# Reshaping a minibinder against peptide deformylase

The surface this binder covers on peptide deformylase from Pseudochelatococcus lubricantis combines loops, short stretches of strand and two helical patches, with a mix of nonpolar, polar and charged side chains. The binder is a 74-residue miniprotein with an N-terminal loop leading into helices. All structures and binding outcomes here are computed, not measured.

Target sequence: MTAFQGNPHLKRHSAVRRKILKIPDTRLRMVSKPQVSFNKELQQLAADMAETMYAAKGIGLAAPQIGVDRRVIVADVSDSQDSLHVLVNPVIVDRGGSASIGEGCLSIPNAYAKVNRSAWVTVGGCDANGSHIEVSADGMLAMVLQHEIDHLDGILFFDHLAERTQRALGLTDAVRQMR

Starting binder: NGMFSFQYQLEDNDNAEEIIVRILDSLLELLKESDDPDERKRVSDIIEMYRYFLGEVGFEESQEKYKKKFEELQ

A model of the two together, with the target as the first chain:
Amino acid sequence: MTAFQGNPHLKRHSAVRRKILKIPDTRLRMVSKPQVSFNKELQQLAADMAETMYAAKGIGLAAPQIGVDRRVIVADVSDSQDSLHVLVNPVIVDRGGSASIGEGCLSIPNAYAKVNRSAWVTVGGCDANGSHIEVSADGMLAMVLQHEIDHLDGILFFDHLAERTQRALGLTDAVRQMR
Amino acid sequence: NGMFSFQYQLEDNDNAEEIIVRILDSLLELLKESDDPDERKRVSDIIEMYRYFLGEVGFEESQEKYKKKFEELQ
């Protein structure tokens, strides 16, 4: 069973696994541009992102992580990989609370740390067809959505950590190169 | 459980222990030097996460070794 079953406009069979960019690749620092066209290329991008995320055993991915300078994210926090969210031009329109869970990132190998974030968020945006959607999230999904939206603004999770913690995780050179 | 799986991206088993142990040694040094209770808690949580990863990749002897090192700093 794949998460594509909940997204009728995504075609698993045509999905292509993309290369995930790693630190210190500076494309991870770029601010992604709004997606303005809702066409087959966007649907292909979303399908490729989902396939790339699932193949890497991740629960979230943002388009800049595969070198695409567009405001598109995918997320699936389900145990069965069957609850895919595709959000285009996502914007946090409401948030609250405070929570801290451990985070890692497919673009930042071997580094894991707790990051403080809003405990819940409401995210507005579009699906891949351009229809307006809103996602109300708490728990792990809220953390993943905030993490992926940060990527669209060139913000990496270690930016939330103290310098001494960055150093202990072996990130000092990447932090300097990506400043 | 407070563990997560944004990305399960530990390298293959041939190098996983060396990578995790190097990070654990650095975190233990930071914990040893820290006088800030909030920093000590955050670092301790990260140490426990990396110890958990040692078990996940099958290095239970190292996992126990670092449990003892961590307890010595409490």
């Amino acid at each position: 069973m794949t998460a594509f079953q909940g997204n009728p406009h995504l075609k698993r069979h045509s999905a292509v696994r993309r290369k995930i960019l790693k630190i210190p690749d500076t494309r991870l620092r770029m601010v992604s541009k709004p997606q303005v066209s809702f066409n087959k290329e966007l649907q292909q991008l979303a399908a490729d992102m989902a396939e790339t995320m699932y193949a890497a055993k991740g629960i979230g991915l943002a388009a800049p992580q595969i070198g695409v300078d567009r405001r598109v994210i995918v997320a699936d926090v389900s145990d069965s990989q069957d609850s895919l969210h595709v959000l285009v031009n996502p914007v946090i329109v409401d948030r609250g609370g405070s929570a801290s869970i451990g985070e890692g990132c497919l673009s930042i190998p071997n580094a894991y740390a707790k990051v403080n974030r809003s405990a819940w968020v409401t995210v507005g945006g579009c699906d891949a067809n351009g229809s307006h959607i809103e996602v109300s999230a708490d728990g792990m999904l809220a953390m993943v959505l905030q993490h992926e939206i940060d990527h669209l603004d060139g913000i990496l999770f270690f930016d939330h950590l103290a310098e001494r913690t960055q150093r202990a995780l072996g990130l000092t050179d990447a932090v300097r190169q990506m400043r | 459980n407070g563990m997560f799986s944004f990305q399960y991206q530990l390298e293959d088993n041939d190098n996983a222990e060396e990578i995790i142990v190097r990070i654990l040694d650095s975190l233990l040094e930071l914990l040893k030097e820290s006088d800030d209770p909030d920093e000590r808690k955050r670092v301790s949580d990260i140490i426990e996460m990396y110890r958990y990863f040692l078990g996940e990749v099958g290095f239970e002897e190292s996992q126990e070794k670092y449990k003892k090192k961590f307890e010595e700093l409490q």

Each variant is built from the best design so far, the incumbent, and compared with it. The first incumbent is the starting binder, which cannot be placed reliably on the target.

## 1. E11R and I46A

Predicted affinity falls with E11R in the binder's loop and I46A in helix 2. Neither this variant nor its parent has a dependable pose, so contacts cannot explain the drop.

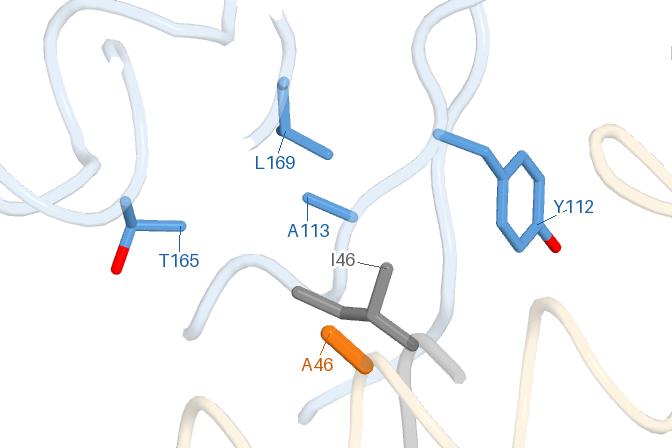
I46A near target Y112, A113, T165 and L169, with the old side chain gray, the new one orange and target residues blue. Throughout, dashed lines are the polar contacts of just the one model drawn; the discussion ignores those that don't recur across predictions.

## 2. Y8D and S26D

With Y8D in the loop and S26D in helix 1, the modelled interaction gets weaker. Both add negative charge, but placement remains too uncertain to suggest a cause.

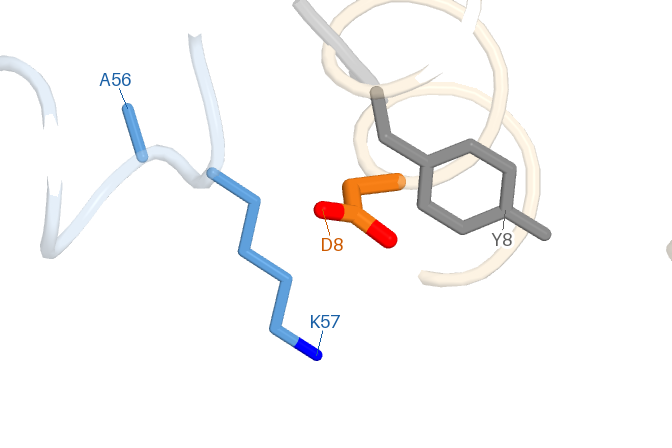
Y8D beside target A56 and K57.

## 3. Q7N

The loop substitution Q7N increases predicted affinity and becomes the incumbent. A defined pose now appears: binder N7 hydrogen-bonds to the backbone of target I59 and G60, pairs backbone to backbone with C105, and rests against C105 and L106. Asparagine is one methylene shorter than glutamine, which plausibly sets its amide at a better distance from these backbone groups.

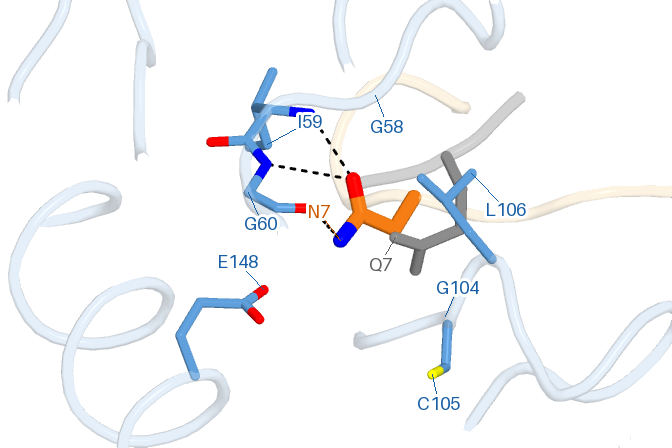
Q7N among target I59, G60, C105 and L106.

## 4. S5I and F6M

Computed binding goes down sharply when the loop takes S5I and F6M. In the incumbent, binder S5 only grazes target I59, while binder F6 nestles among target I101, E103, M140, M143, V144 and H147 and shares a backbone hydrogen bond with G104. The variant has no reliable placement. Losing the ring from this largely nonpolar site may matter, but S5I could also be responsible.

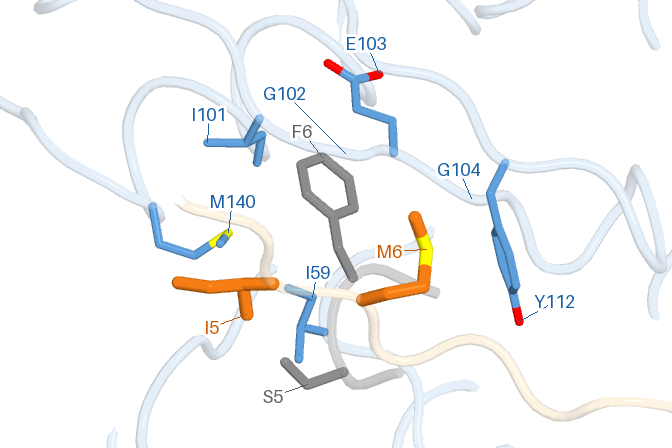
F6M and S5I with target I59, I101, E103 and M140.

## 5. Q9N and R42E

Together, Q9N in the loop and R42E in helix 2 are predicted to stabilize the complex greatly, and both carry forward. Binder N9 gives up the glutamine's contacts with target A56, L106 and N110. Binder E42, unlike the unengaged arginine, lies against target L161 and T165 and hydrogen-bonds to T165 and the A162 backbone.

The pose also shifts. Binder E33 gains a salt bridge to target R164 and binder M49 reaches target G102, while binder F6 lets go of target E103, G104 and M140. Removing a positive charge near target R164 may help, though neither substitution is tested alone.

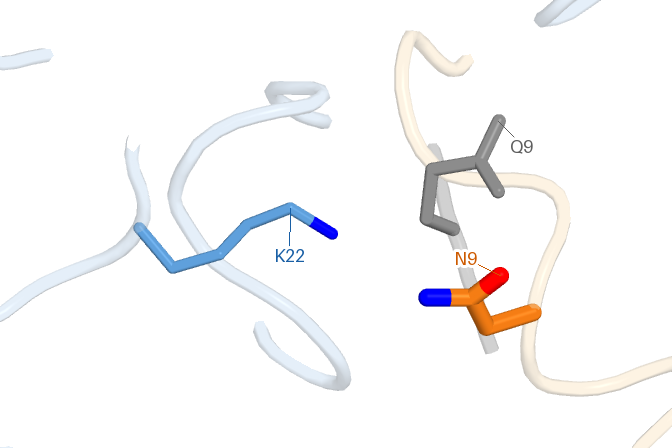
Q9N near target K22, with the old binder laid onto the new pose.

## 6. G2R and E39I

G2R in the loop plus E39I in helix 2 makes predicted affinity fall steeply. Binder position 2 only skims the target before and after. Binder I39 touches target A162 but cannot replace the glutamate's salt bridge to target R164, and the bridge from binder E33 disappears too. Lost charge pairing is a likely contributor.

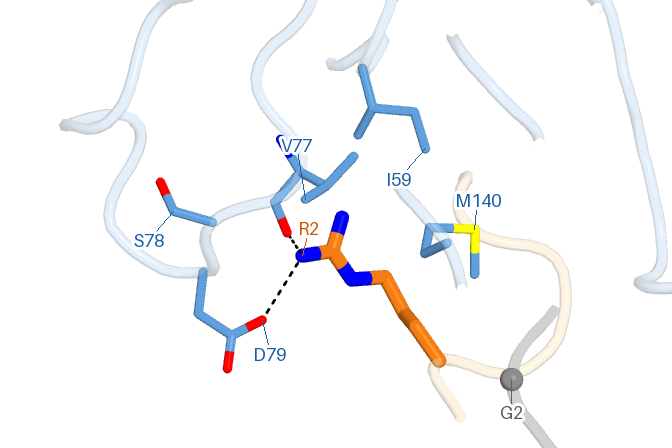
G2R near target I59, S78, D79 and M140.

## 7. F4I and D45H

The modelled interaction gets much weaker with F4I in the loop and D45H in helix 2. Binder position 4 has no lasting contact either way, and binder position 45 stays against target K114. The contacts leave this unexplained, although an acid should suit a neighboring lysine better than histidine does.

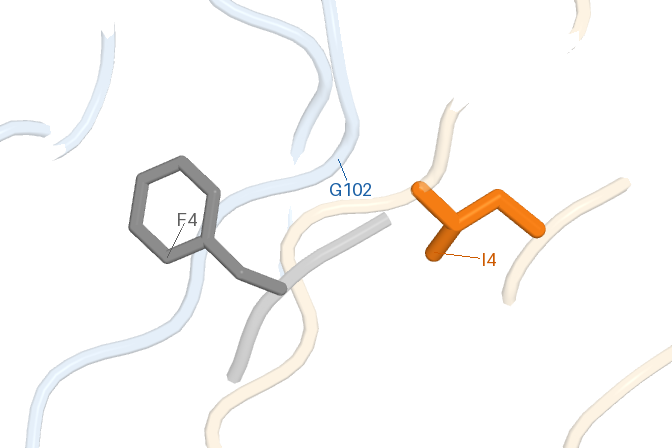
F4I near target G102, with the old binder laid onto the new pose.

## 8. L30K and E42R

Combining L30K in helix 1 with the reversion E42R in helix 2 is predicted to destabilize the complex severely. The binder sits differently: its residue 30 leaves target R164, and its residue 42 trades target L161, A162 and T165 for V31 and a salt bridge with D153. Added positive charge may be repelled near target R164. A new salt bridge need not mean a better interface.

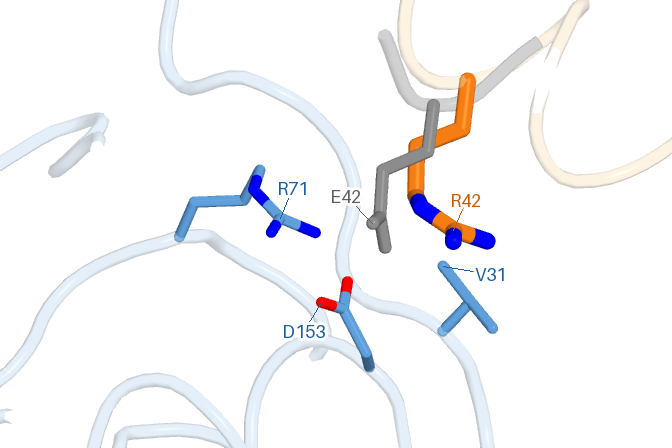
E42R with target V31, R71 and D153, the old binder laid onto the new pose.

## 9. F6M

On its own, the loop substitution F6M leaves predicted affinity about unchanged, so the incumbent stays. Binder F6 has no persistent contact in this incumbent, whereas M6 meets target I59, G104, V144 and H147 in a shifted pose, for no net gain. Because the parent differs, this does not settle which substitution hurts variant 4.

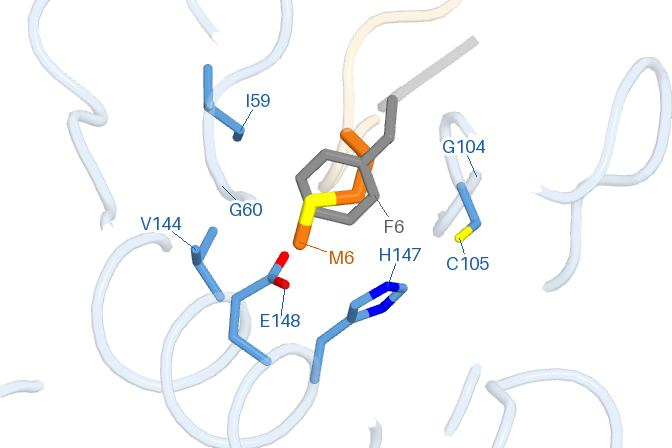
F6M among target I59, G104, V144 and H147.

## 10. M49W

Predicted affinity decreases with M49W in helix 2. Binder M49 spans target G102, Y112 and A113; tryptophan keeps only Y112, and binder F53 loses its own contact with that tyrosine. A flexible chain probably fits here better than a large, rigid ring.

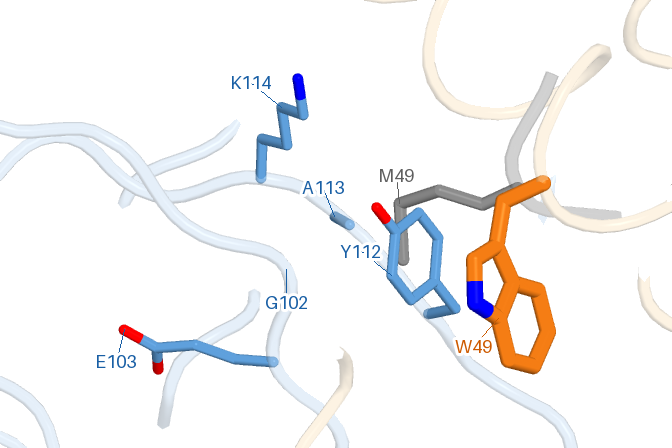
M49W beside target G102, Y112 and A113.

## 11. L30E

L30E in helix 1 sends computed binding far down. Binder L30 lies against target R164, so an acid might seem a natural partner, yet the variant has no dependable pose. The leucine may be covering the nonpolar stem of the arginine, a job poorly suited to a carboxylate.

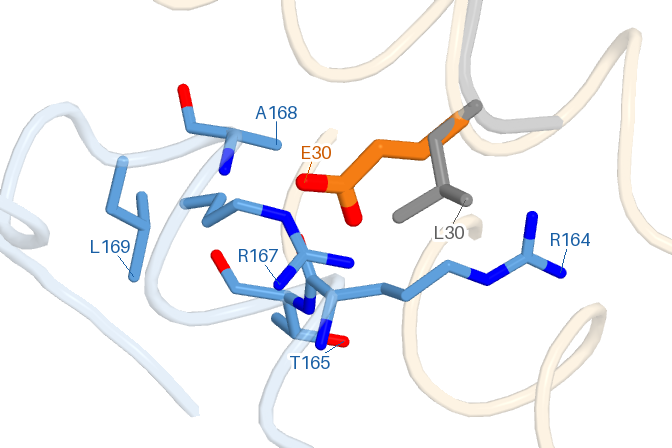
L30E near target R164, T165 and A168, with the variant laid onto the earlier pose.

## 12. N7F

Computed binding holds roughly level with N7F in the loop, and the substitution is not kept. Neither side chain engages the target consistently. The hydrogen bonds binder N7 makes in variant 3 do not persist in this incumbent, which may explain the tolerance.

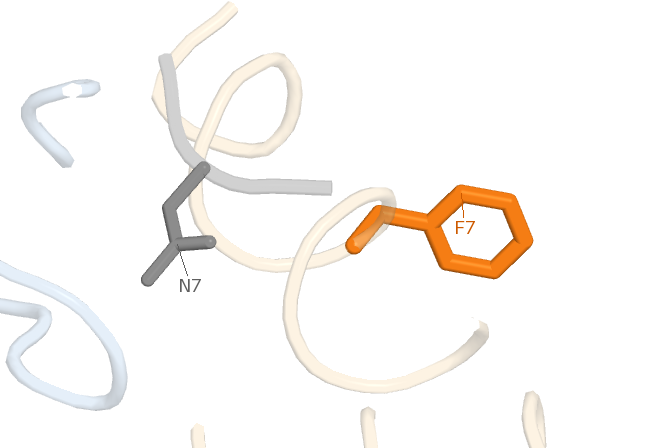
N7F with the old binder laid onto the new pose and no target residue close enough to draw.

## 13. L27Q

Predicted affinity falls a long way with L27Q in helix 1. Binder L27 touches target A168, and with glutamine the placement becomes uncertain. An alanine methyl offers an amide no hydrogen bond, so this spot probably needs a nonpolar partner.

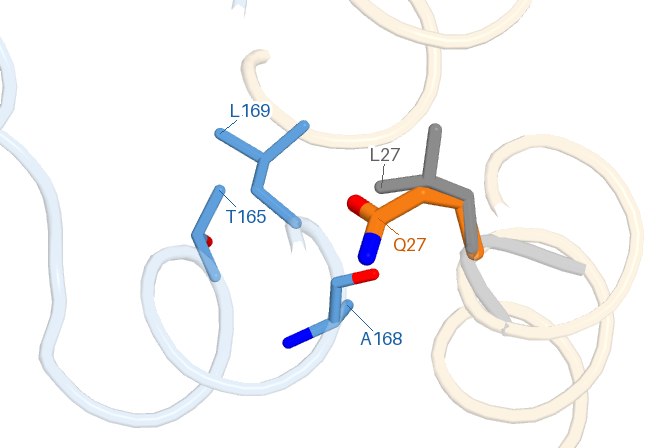
L27Q near target T165, A168 and L169, with the variant laid onto the earlier pose.

## 14. G2S and Y50L

G2S in the loop and Y50L in helix 2 make the modelled interaction far weaker. Binder position 2 remains marginal. Binder Y50 hydrogen-bonds to the backbone of target N110 and Y112 and leans on Y112 and L169, while the shorter leucine, lacking a hydroxyl, keeps none of this. That loss is the likelier cause, though it is not isolated.

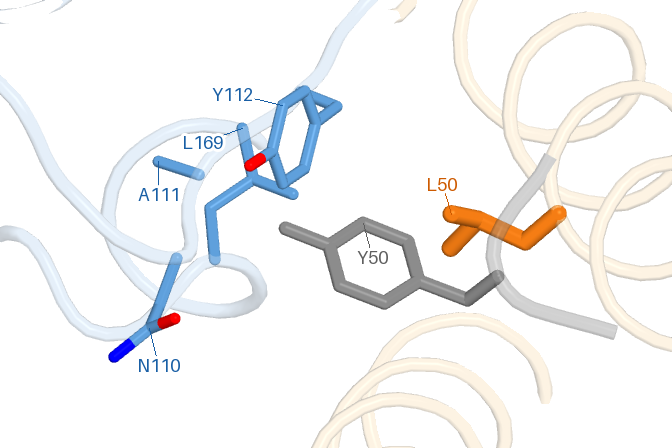
Y50L beside target N110, A111, Y112 and L169.

## 15. L30N

L30N in helix 1 is predicted to destabilize the complex strongly. The leucine's contact with target R164 gives way to an unreliable pose. Since asparagine is neutral, polarity rather than charge alone seems to be the problem here.

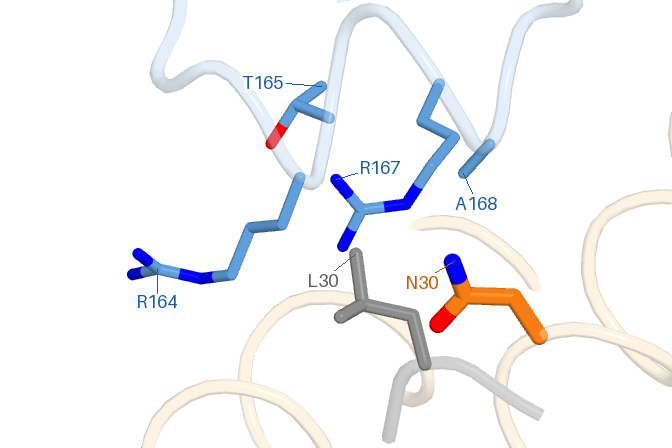
L30N near target R164, T165 and A168.

## 16. L30A

With L30A in helix 1, predicted affinity stays about the same, and the incumbent keeps leucine. Binder A30 still touches target R164, and binder E39 adds packing against target A162 and R164. Read alongside the lysine, glutamate and asparagine variants, this suggests that nonpolar character matters more than size.

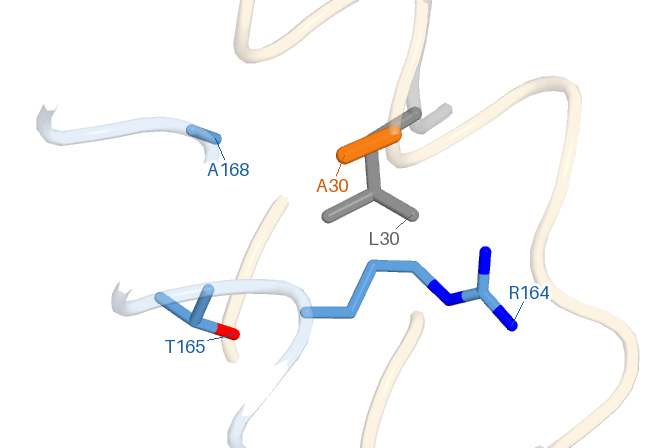
L30A beside target R164, T165 and A168.

## 17. Y8F and E42Y

Predicted affinity rises with Y8F in the loop and E42Y in helix 2, giving a new incumbent. Binder residue 8 moves from target K57 to N110, A111 and Y112. Binder Y42 gives up the glutamate's hydrogen bonds, forms one to the backbone of target K114, and lies along K114 and T165.

As the pose shifts, binder F6 gains target E103 and M143, and binder N9 gains target P109. Binder E33 loses its bridge to target R164, and binder M49 leaves target A113. Better aromatic packing may outweigh these losses, but the credit belongs to the pair.

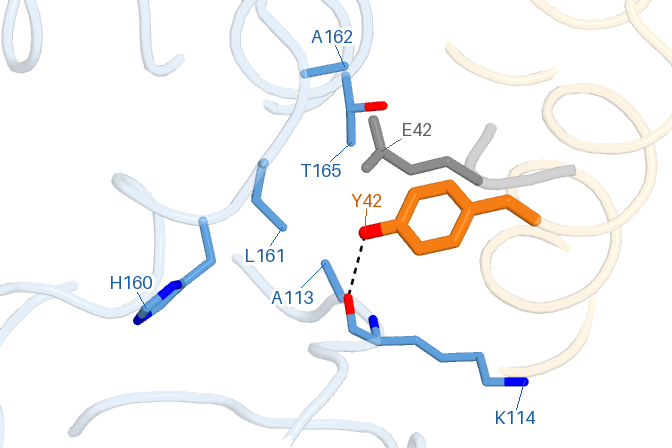
E42Y among target K114, L161, A162 and T165.

## 18. E39T and Y42S

Computed binding goes down heavily with E39T and Y42S, both in helix 2. The variant cannot be placed with confidence. Threonine cannot reproduce binder E39's salt bridge to target R164, and serine lacks binder Y42's reach across target K114 and T165, so either loss could contribute.

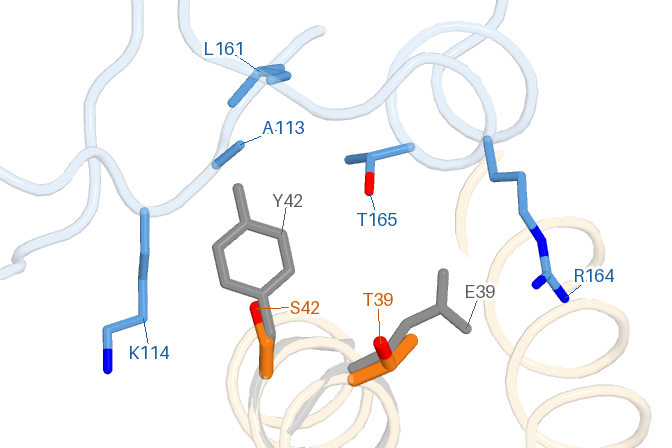
Y42S and E39T near target K114, R164 and T165, with the variant laid onto the earlier pose.

## The best design

Variant 17 is the best overall, carrying Q7N, Y8F, Q9N and R42Y relative to the start. Its predicted affinity is far higher than the starting binder's, and its interface is modelled with confidence.

Final binder: NGMFSFNFNLEDNDNAEEIIVRILDSLLELLKESDDPDERKYVSDIIEMYRYFLGEVGFEESQEKYKKKFEELQ

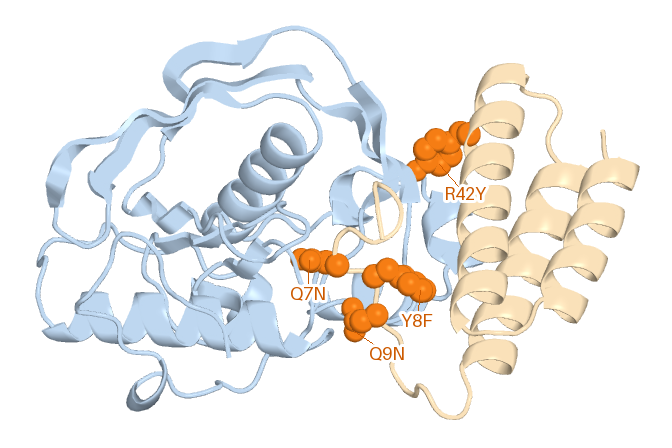
The final complex, with the target pale blue, the binder pale orange and side chains that differ from the start as orange spheres.

## What this target wants from a binder

The predictions favor a loop and two helices sharing the interface. In the final loop, binder F6 occupies the site around target I59, M143 and V144, and binder F8 covers target N110 to Y112. The small amides at binder positions 7 and 9 hydrogen-bond to target backbone. These contacts depend on the pose, since F6M and N7F are tolerated in an earlier incumbent.

On helix 1, the models prefer nonpolar side chains at binder positions 27 and 30, facing target A168 and R164, with alanine sufficient at 30. On helix 2, they favor acids at 39 and 45 opposite target R164 and K114, a flexible methionine at 49, and tyrosines at 42 and 50 that combine packing with hydrogen bonds to target backbone. Support for the acids and tyrosines comes from paired substitutions and is less direct.

For predicted affinity, avoid polar or charged residues at binder positions 27 and 30, a bulky ring at 49, added positive charge near target R164, and trimming either of those tyrosines.